The target, intestinal fatty acid-binding protein: MAFDGTWKVDRNENYEKFMEKMGINVVKRKLGAHDNLKLTITQEGNKFTVKESSNFRNIDVVFELGVDFAYSLADGTELTGTWTMEGNKLVGKFKRVDNGKELIAVREISGNELIQTYTYEGVEAKRIFKKE

The starting antibody Fv: VH: EVQLVESGAEVKKPGSSVKVSCKASGDSFSKYAYSWVRQAPGQGLEWMGGISLEYDYTNYAQKFQGRVTITADESTSTAYMELSSLRSEDTAVYYCARIQKLYDKDGQPHLEMDVWGQGTTVTVSS VL: QSALTQPASVSGSLGQSVTISCTGSSSRVGVTRHKSWYQQHPGKAPNLMIYDTNRASGVSNRFSGSKSGNTASLTISGLQAEDEADYYCSSVQFFITYVFGGGTKLTVL

In silico complex, binder last:
């Protein structure tokens, strides 16, 4: 499947500003900017298994397309939302439990790169991963 | 190979403080993080806090917030844990442990306490 | 804060297998934290045995880790007398922040 593989974060664009807008303190933003995030993605039909590993934590994330699930960001921010496929893009529409504001995440493949784009309160950030 | 050598046993009065040291040998001290874990007699392991030298980051378990201070001295490769306002329930063995990245079969890193000191017995008695 | 629940004790006979469980508190749907296992003999420091489902360096292949949902399991096959110890699971909550289960005393009969 197109997203299958192990993806290591290579570079970030505007990620510290995004984290600042999310209310993440400066110490945690610096940790997040250098978290050495890896994603190991396996898709079976509509079911995705995403192993997330970083300097912060190791978690297994399992979701089905179109099915609501809950997710906790590394800083403790709680989200609820749903992943869907829109064309060749994996689109996550989430809301923060603490304030109801929307966070949009988009994953797409471009060559051997996975591009994850976050949008929150008018701030857009990208995390670009290379396939290992 | 890393070894962690902790300071000797201590007997303390209630209301006083104790400072336990943990000297690392063999490897670069500043590239790692260190945890403090205690164990009261007949009880389980209890994480107290940790320090990352690489990121200049320290965190404490909420139970110990305000009473515990964890520091490190890079010049002596030594981590310290100081616990204040001691009570009898603070009687325990205090361990330091190194936090190391260990890689799994899929190449994913895990932060694990892979090397432990031998423990420091602290007895708090009136 | 996530709690980890282990049985207080388990027992098995020499040469048999035993499994120790570790269940996290009510988890959020679809997210499971990786767990690790430590062995502790009386009077000794804990020793890392398993991280997630991988054996730590130098650990016998008689020890294996598995997981299903929010439950991690440590299985010890071919039980030997020296396996009699306390076993703790743990998880990383976030950067260098840990929680331990209450521990399980293994008795080898």
């Amino acid at each position: 499947m197109a997203f299958d593989g192990t993806w290591k974060v290579d570079r970030n664009e505007n990620y510290e500003k995004f984290m600042e807008k999310m209310g993440i303190n400066v110490v945690k933003r610096k940790l997040g900017a250098h978290d050495n995030l890896k994603l190991t993605i396996t898709q079976e039909g509509n079911k995705f298994t995403v192993k997330e590993s970083s300097n912060f934590r190791n978690i297994d994330v399992v979701f089905e397309l179109g099915v609501d699930f809950a997710y906790s960001l590394a800083d403790g921010t709680e989200l609820t939302g749903t992943w869907t496929m829109e064309g060749n893009k994996l689109v996550g529409k989430f809301k923060r439990v603490d304030n109801g504001k929307e966070l949009i995440a988009v994953r797409e493949i471009s060559g051997n790169e996975l591009i994850q784009t976050y949008t929150y309160e008018g701030v857009e950030a990208k995390r670009i991963f290379k396939k290992e | 190979e890393v070894q962690l050598v902790e300071s000797g046993a201590e007997v303390k009065k209630p209301g006083s403080s104790v400072k336990v040291s943990c000297k690392a040998s063999g490897d670069s001290f500043s590239k790692y993080a260190y945890s403090w874990v205690r164990q009261a007699p007949g009880q389980g392991l209890e994480w107290m806090g940790g320090i990352s030298l690489e990121y200049d980051y320290t965190n404490y378990a909420q139970k110990f917030q305000g009473r515990v201070t964890i520091t490190a001295d890079e010049s002596t490769s030594t981590a310290y844990m100081e616990l204040s306002s001691l009570r009898s329930e603070d009687t325990a063995v205090y361990y330091c442990a190194r936090i190391q990245k260990l890689y799994d079969k899929d190449g994913q890193p895990h932060l694990e306490m892979d090397v432990w000191g031998q423990g420091t017995t602290v007895t708090v008695s009136s | 804060q996530s709690a980890l629940t282990q049985p207080a004790s388990v027992s098995g006979s020499l040469g048999q297998s035993v499994t120790i469980s570790c269940t996290g508190s009510s988890s959020r749907v679809g997210v499971t934290r990786h767990k690790s296992w430590y062995q502790q003999h009386p009077g000794k420091a804990p020793n890392l045995m398993i991280y997630d489902t991988n054996r730590a360096s130098g650990v016998s292949n008689r020890f294996s880790g598995s997981k299903s949902g929010n439950t991690a399991s440590l299985t010890i096959s071919g039980l030997q007398a020296e396996d009699e110890a306390d076993y703790y699971c743990s998880s990383v909550q976030f950067f260098i922040t840990y929680v331990f289960g209450g521990g399980t005393k293994l008795t080898v009969l």

The site spans a helical patch around V27 and L31, the loop at N55 and F56, and strands carrying K38, K51 and R57 to V62. Binder residues are marked HC (heavy chain) or LC (light chain), and unmarked residues belong to the target. Numbering is sequential along each chain. HC CDR2 rests on the helix, HC CDR3 reaches across the strands, LC CDR1 pairs with the backbone from N58 to V62, and LC CDR3 meets the loop. All structures and binding effects described here are computed rather than measured.

## Design 1: HC Y57V

HC Y57, in CDR2, lies against V27 and L31. Replacing it with valine is predicted to leave binding about the same. Valine keeps only the L31 contact, suggesting that reaching V27 adds little. The starting design remains the running best.

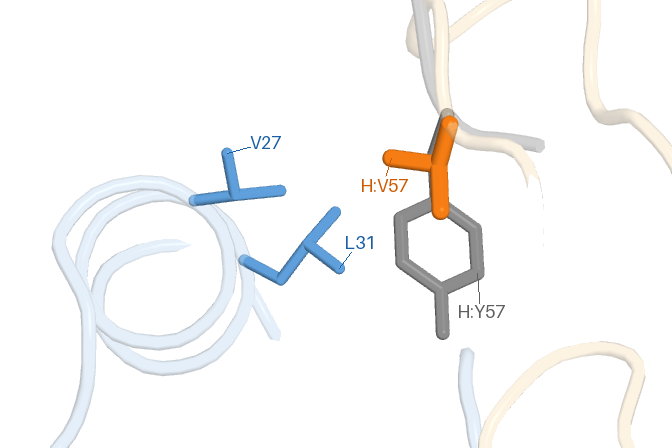
HC Y57V beside V27 and L31, with the old side chain gray, the new one orange and target residues blue. These views use one predicted model apiece and draw its polar contacts as dashes; the text goes by what most predictions agree on, which may be fewer bonds.

## Design 2: LC F94Y

LC F94, in CDR3, grazes F56 and A74. With tyrosine here, the antibody is about as likely to bind, by the model. The new ring settles against A74 and G76 to no apparent benefit, and the edit is dropped.

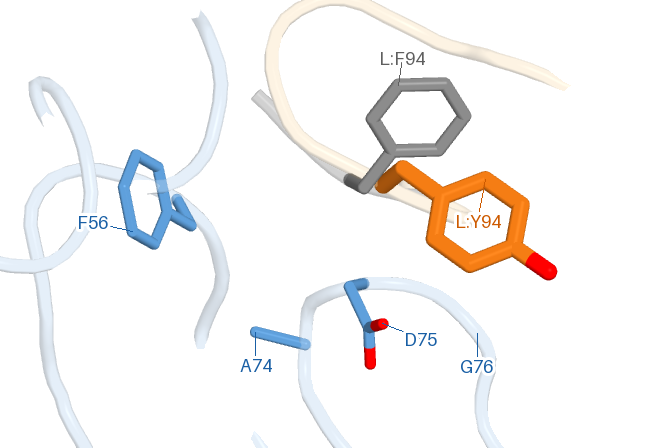
LC F94Y near F56, A74, D75 and G76.

## Design 3: HC K101E

HC K101, in CDR3, hydrogen-bonds to N55. The switch to glutamate is predicted to diminish binding and is not kept. Glutamate only brushes N55, so the lost bond may be the cost, despite a new salt bridge between HC D104 and K51.

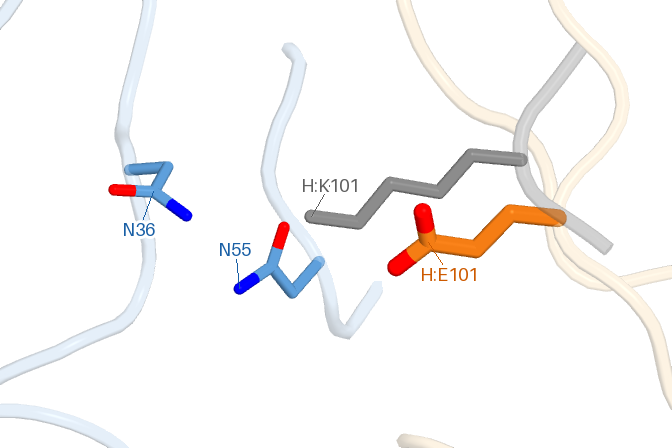
HC K101E with N36 and N55.

## Design 4: HC Q108W

HC Q108, in CDR3, hydrogen-bonds to T40 and rests on S53. Tryptophan is predicted neither to stabilize nor to destabilize the complex appreciably. It covers K38 and S53 but gives up the T40 bond, perhaps an even trade. The running best is unchanged.

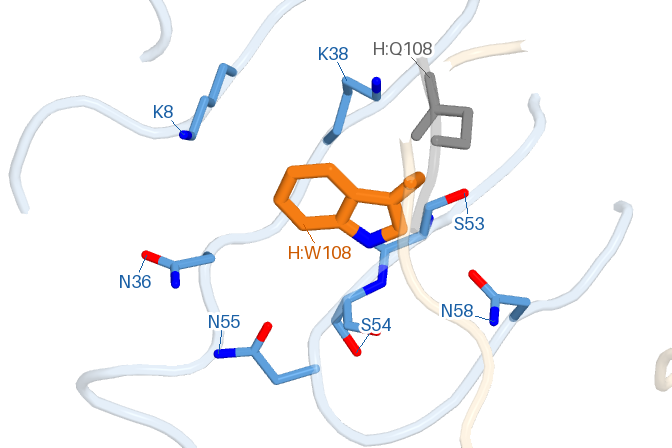
HC Q108W among target residues including K38 and S53.

## Design 5: LC G30P

LC G30, in CDR1, makes a backbone hydrogen bond with the backbone of V62. Predicted binding hardly moves with proline. The bond survives and the ring meets F69, so the loop seems to tolerate a rigid residue here. The edit is not carried forward.

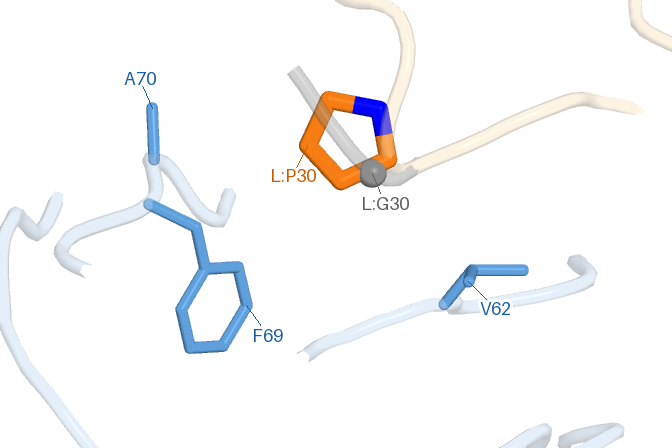
LC G30P next to V62, F69 and A70.

## Design 6: HC Y55K

HC Y55, in CDR2, leans on L31 and hydrogen-bonds to N55. Lysine makes the design far less likely to bind, by the model, and is discarded. The antibody cannot be placed reliably, leaving no contacts to interpret. A charge beside the hydrophobic L31 is one plausible cause.

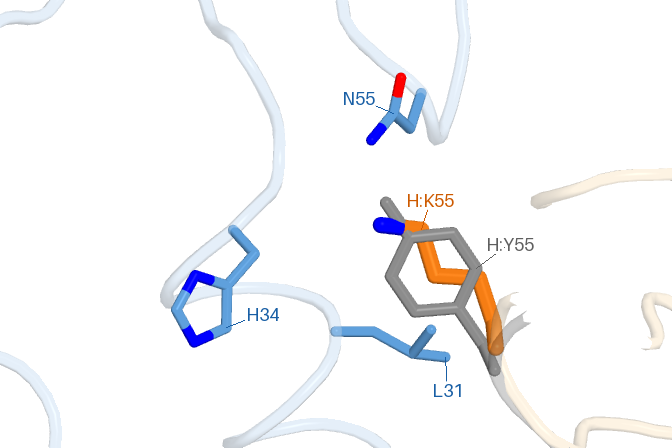
HC Y55K laid onto the earlier design's pose, near L31, H34 and N55.

## Design 7: HC Y57R and HC L111H

HC Y57 covers V27 and L31, while HC L111, in CDR3, lightly contacts N55 and N58. Together, the edits are predicted to destabilize the complex severely, and neither is kept. No dependable binding geometry emerges. Arginine may suit the nonpolar helical patch poorly, but its effect cannot be separated from the histidine's.

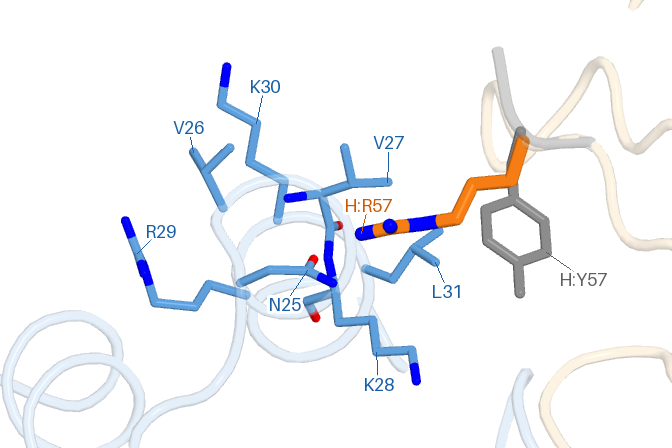
HC Y57R superimposed on the earlier design's pose, alongside N25 through L31.

## Design 8: LC V29K and LC F95Y

LC V29, in CDR1, skims F69 and A70. LC F95, in CDR3, sits against L31, N55 and F56 and pairs with the F56 backbone. The two edits are predicted to boost binding, and this design becomes the running best.

LC K29 stays peripheral, while LC Y95 keeps its backbone bond and packing with F56. LC F94 takes up contact with L31, and HC H110 loses its packing against N58. These shifts do not clearly explain the gain, and neither edit can be credited alone.

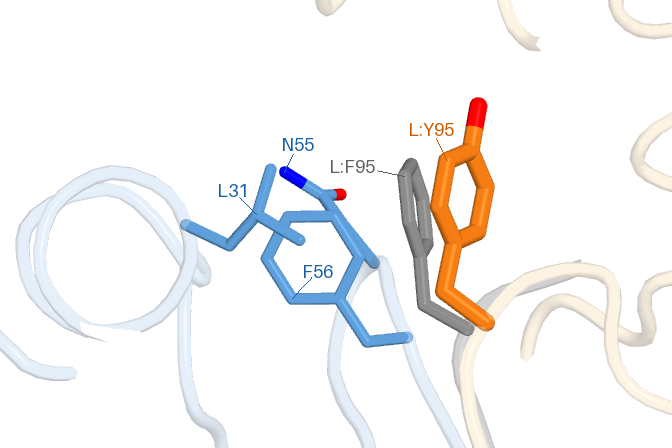
LC F95Y with L31, N55 and F56.

## Design 9: LC R33I and LC H34P

In CDR1, LC R33 lies near the similarly charged R57, and LC H34 contacts N58 and hydrogen-bonds to D60. The pair of edits is predicted to diminish binding sharply, so the running best stands. The modelled placement is too uncertain to read. Proline lacks both histidine's polar side chain and a backbone NH, and may disrupt pairing along the strand enough to outweigh any relief of repulsion. Neither edit is tested alone.

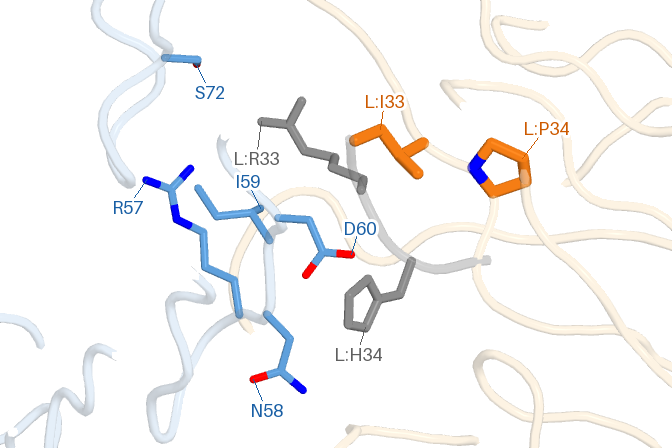
LC R33I and LC H34P laid onto the earlier design's pose, by R57, N58, I59 and D60.

## Design 10: LC G30M and LC T32N

LC G30 and LC T32 pair with the backbones of V62 and D60, respectively. Editing both leaves the antibody less likely to bind, by the model, and the edits are set aside. LC N32 still bonds to the D60 backbone, but LC M30 makes no lasting contact, and LC V31 comes away from I59, V61 and Y71. Losing this hydrophobic anchor and the V62 bond probably accounts for the decline, though either edit could be responsible.

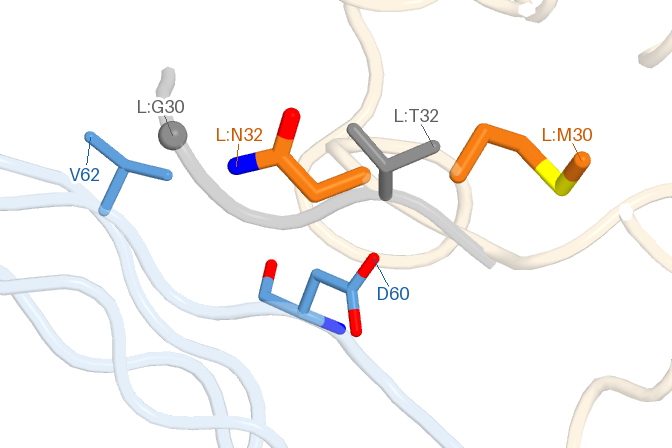
LC G30M and LC T32N beside D60 and V62.

## Design 11: HC Y55V

In the running best, HC Y55 still touches L31 and bonds to N55. Valine is predicted to have little effect on binding and is not adopted. It retains the L31 contact, and HC H110 regains its packing against N58. Set beside the lysine result, this suggests that nonpolar contact matters more here than the hydrogen bond.

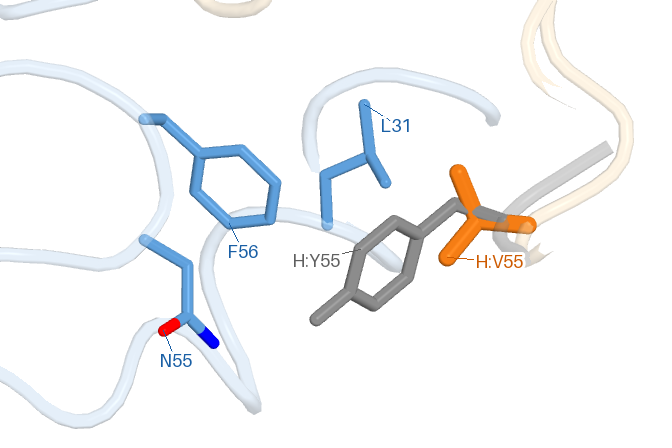
HC Y55V near L31, N55 and F56.

## Design 12: HC Y55F and LC Y95P

HC Y55 engages L31 and N55, while LC Y95 holds F56 through packing and a backbone bond. This combination is predicted to destabilize the complex greatly and is dropped. HC F55 fits against L31, N55 and F56, but LC P95 loses F56 and merely grazes L31. LC V31 also loses V61. Since HC position 55 tolerates valine, the proline is the likelier cause, although it is not isolated.

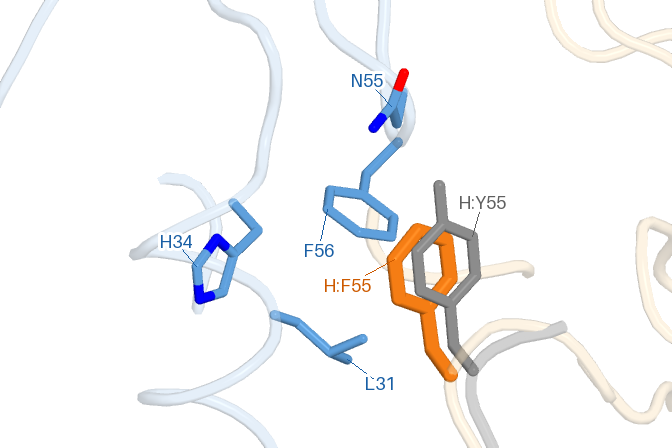
HC Y55F with L31, H34, N55 and F56.

## Design 13: HC Q108H

In the running best, HC Q108 only rests against S53. Histidine is predicted to stabilize the complex, giving a new running best. It hydrogen-bonds to T40 and S53 and nestles among K38, L39, K51 and S53. HC D104 also gains a salt bridge to K51, and HC H110 packs against N58 again. A compact polar ring seems to supply both packing and hydrogen bonds, where tryptophan supplies only packing.

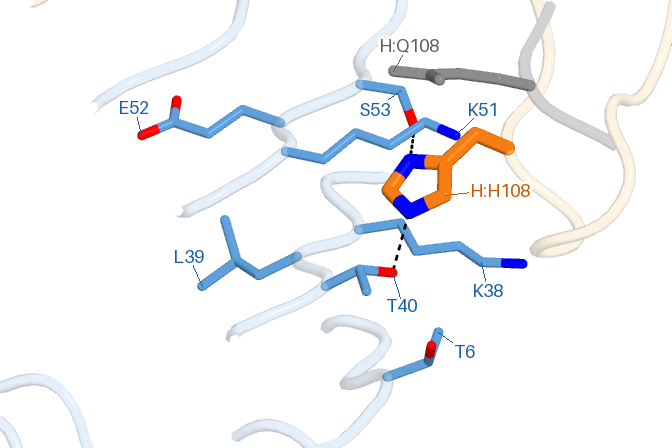
HC Q108H among K38, L39, T40, K51 and S53.

## Design 14: LC V92R

LC V92, in CDR3, scarcely reaches F56. With arginine, the design is more likely to bind, by the model, and becomes the running best. LC R92 hydrogen-bonds to the backbones of S54, N55 and F56, bonds to N58 and lies along R57. HC H110 gains a bond to N58, while packing is lost between HC L111 and N55 and between LC Y95 and F56. Arginine's length and hydrogen-bond donors probably let it engage a loop that valine cannot.

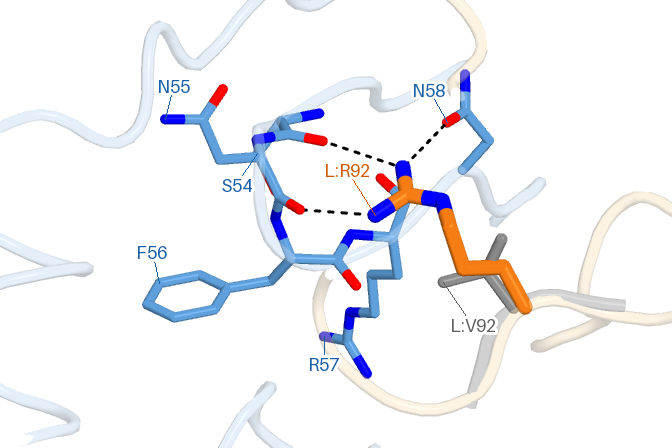
LC V92R alongside S54, N55, F56, R57 and N58.

## The best design and what the target favors

The best design overall is design 14: VH: EVQLVESGAEVKKPGSSVKVSCKASGDSFSKYAYSWVRQAPGQGLEWMGGISLEYDYTNYAQKFQGRVTITADESTSTAYMELSSLRSEDTAVYYCARIQKLYDKDGHPHLEMDVWGQGTTVTVSS VL: QSALTQPASVSGSLGQSVTISCTGSSSRKGVTRHKSWYQQHPGKAPNLMIYDTNRASGVSNRFSGSKSGNTASLTISGLQAEDEADYYCSSRQFYITYVFGGGTKLTVL

It carries HC Q108H, LC V29K, LC V92R and LC F95Y. Together these edits are predicted to boost binding greatly over the start, and the interface is modelled with confidence.

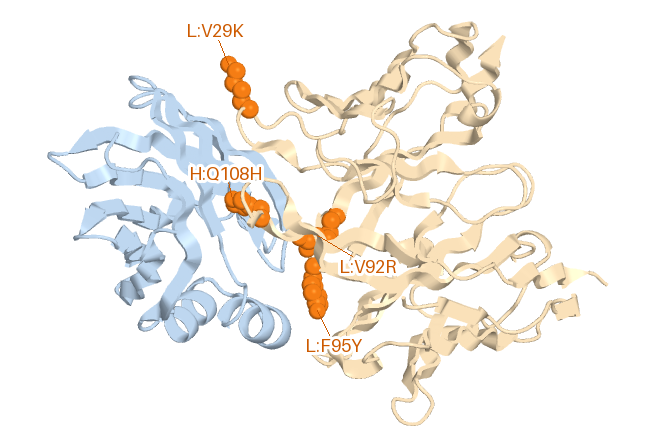
The final complex, with the target pale blue, the binder pale orange and side chains that differ from the start as orange spheres.

The predictions favor a binder that pairs with the target's backbone, through LC G30, LC T32 and LC H34 along N58 to V62, and through an aromatic residue at LC position 95 on F56. Hydrophobic LC V31 supports this pairing against I59, V61 and Y71. The clearest predicted gains come from side chains that both pack and hydrogen-bond: histidine at HC position 108 and arginine at LC position 92.

At the helix, the predictions favor nonpolar surface against L31, with tyrosine or valine serving at either HC position 55 or HC position 57. Salt bridges complete the modelled interface, joining HC D104 and HC D106 to K51, LC R28 to E78, and LC K67 to D60.

The predictions disfavor lysine at HC position 55 and glutamate at HC position 101. On the less certain evidence of paired edits, they also disfavor proline at LC positions 34 and 95, HC Y57R with HC L111H, and changes that dislodge LC V31. Extra packing alone, as with LC F94Y or LC G30P, brings no clear predicted benefit.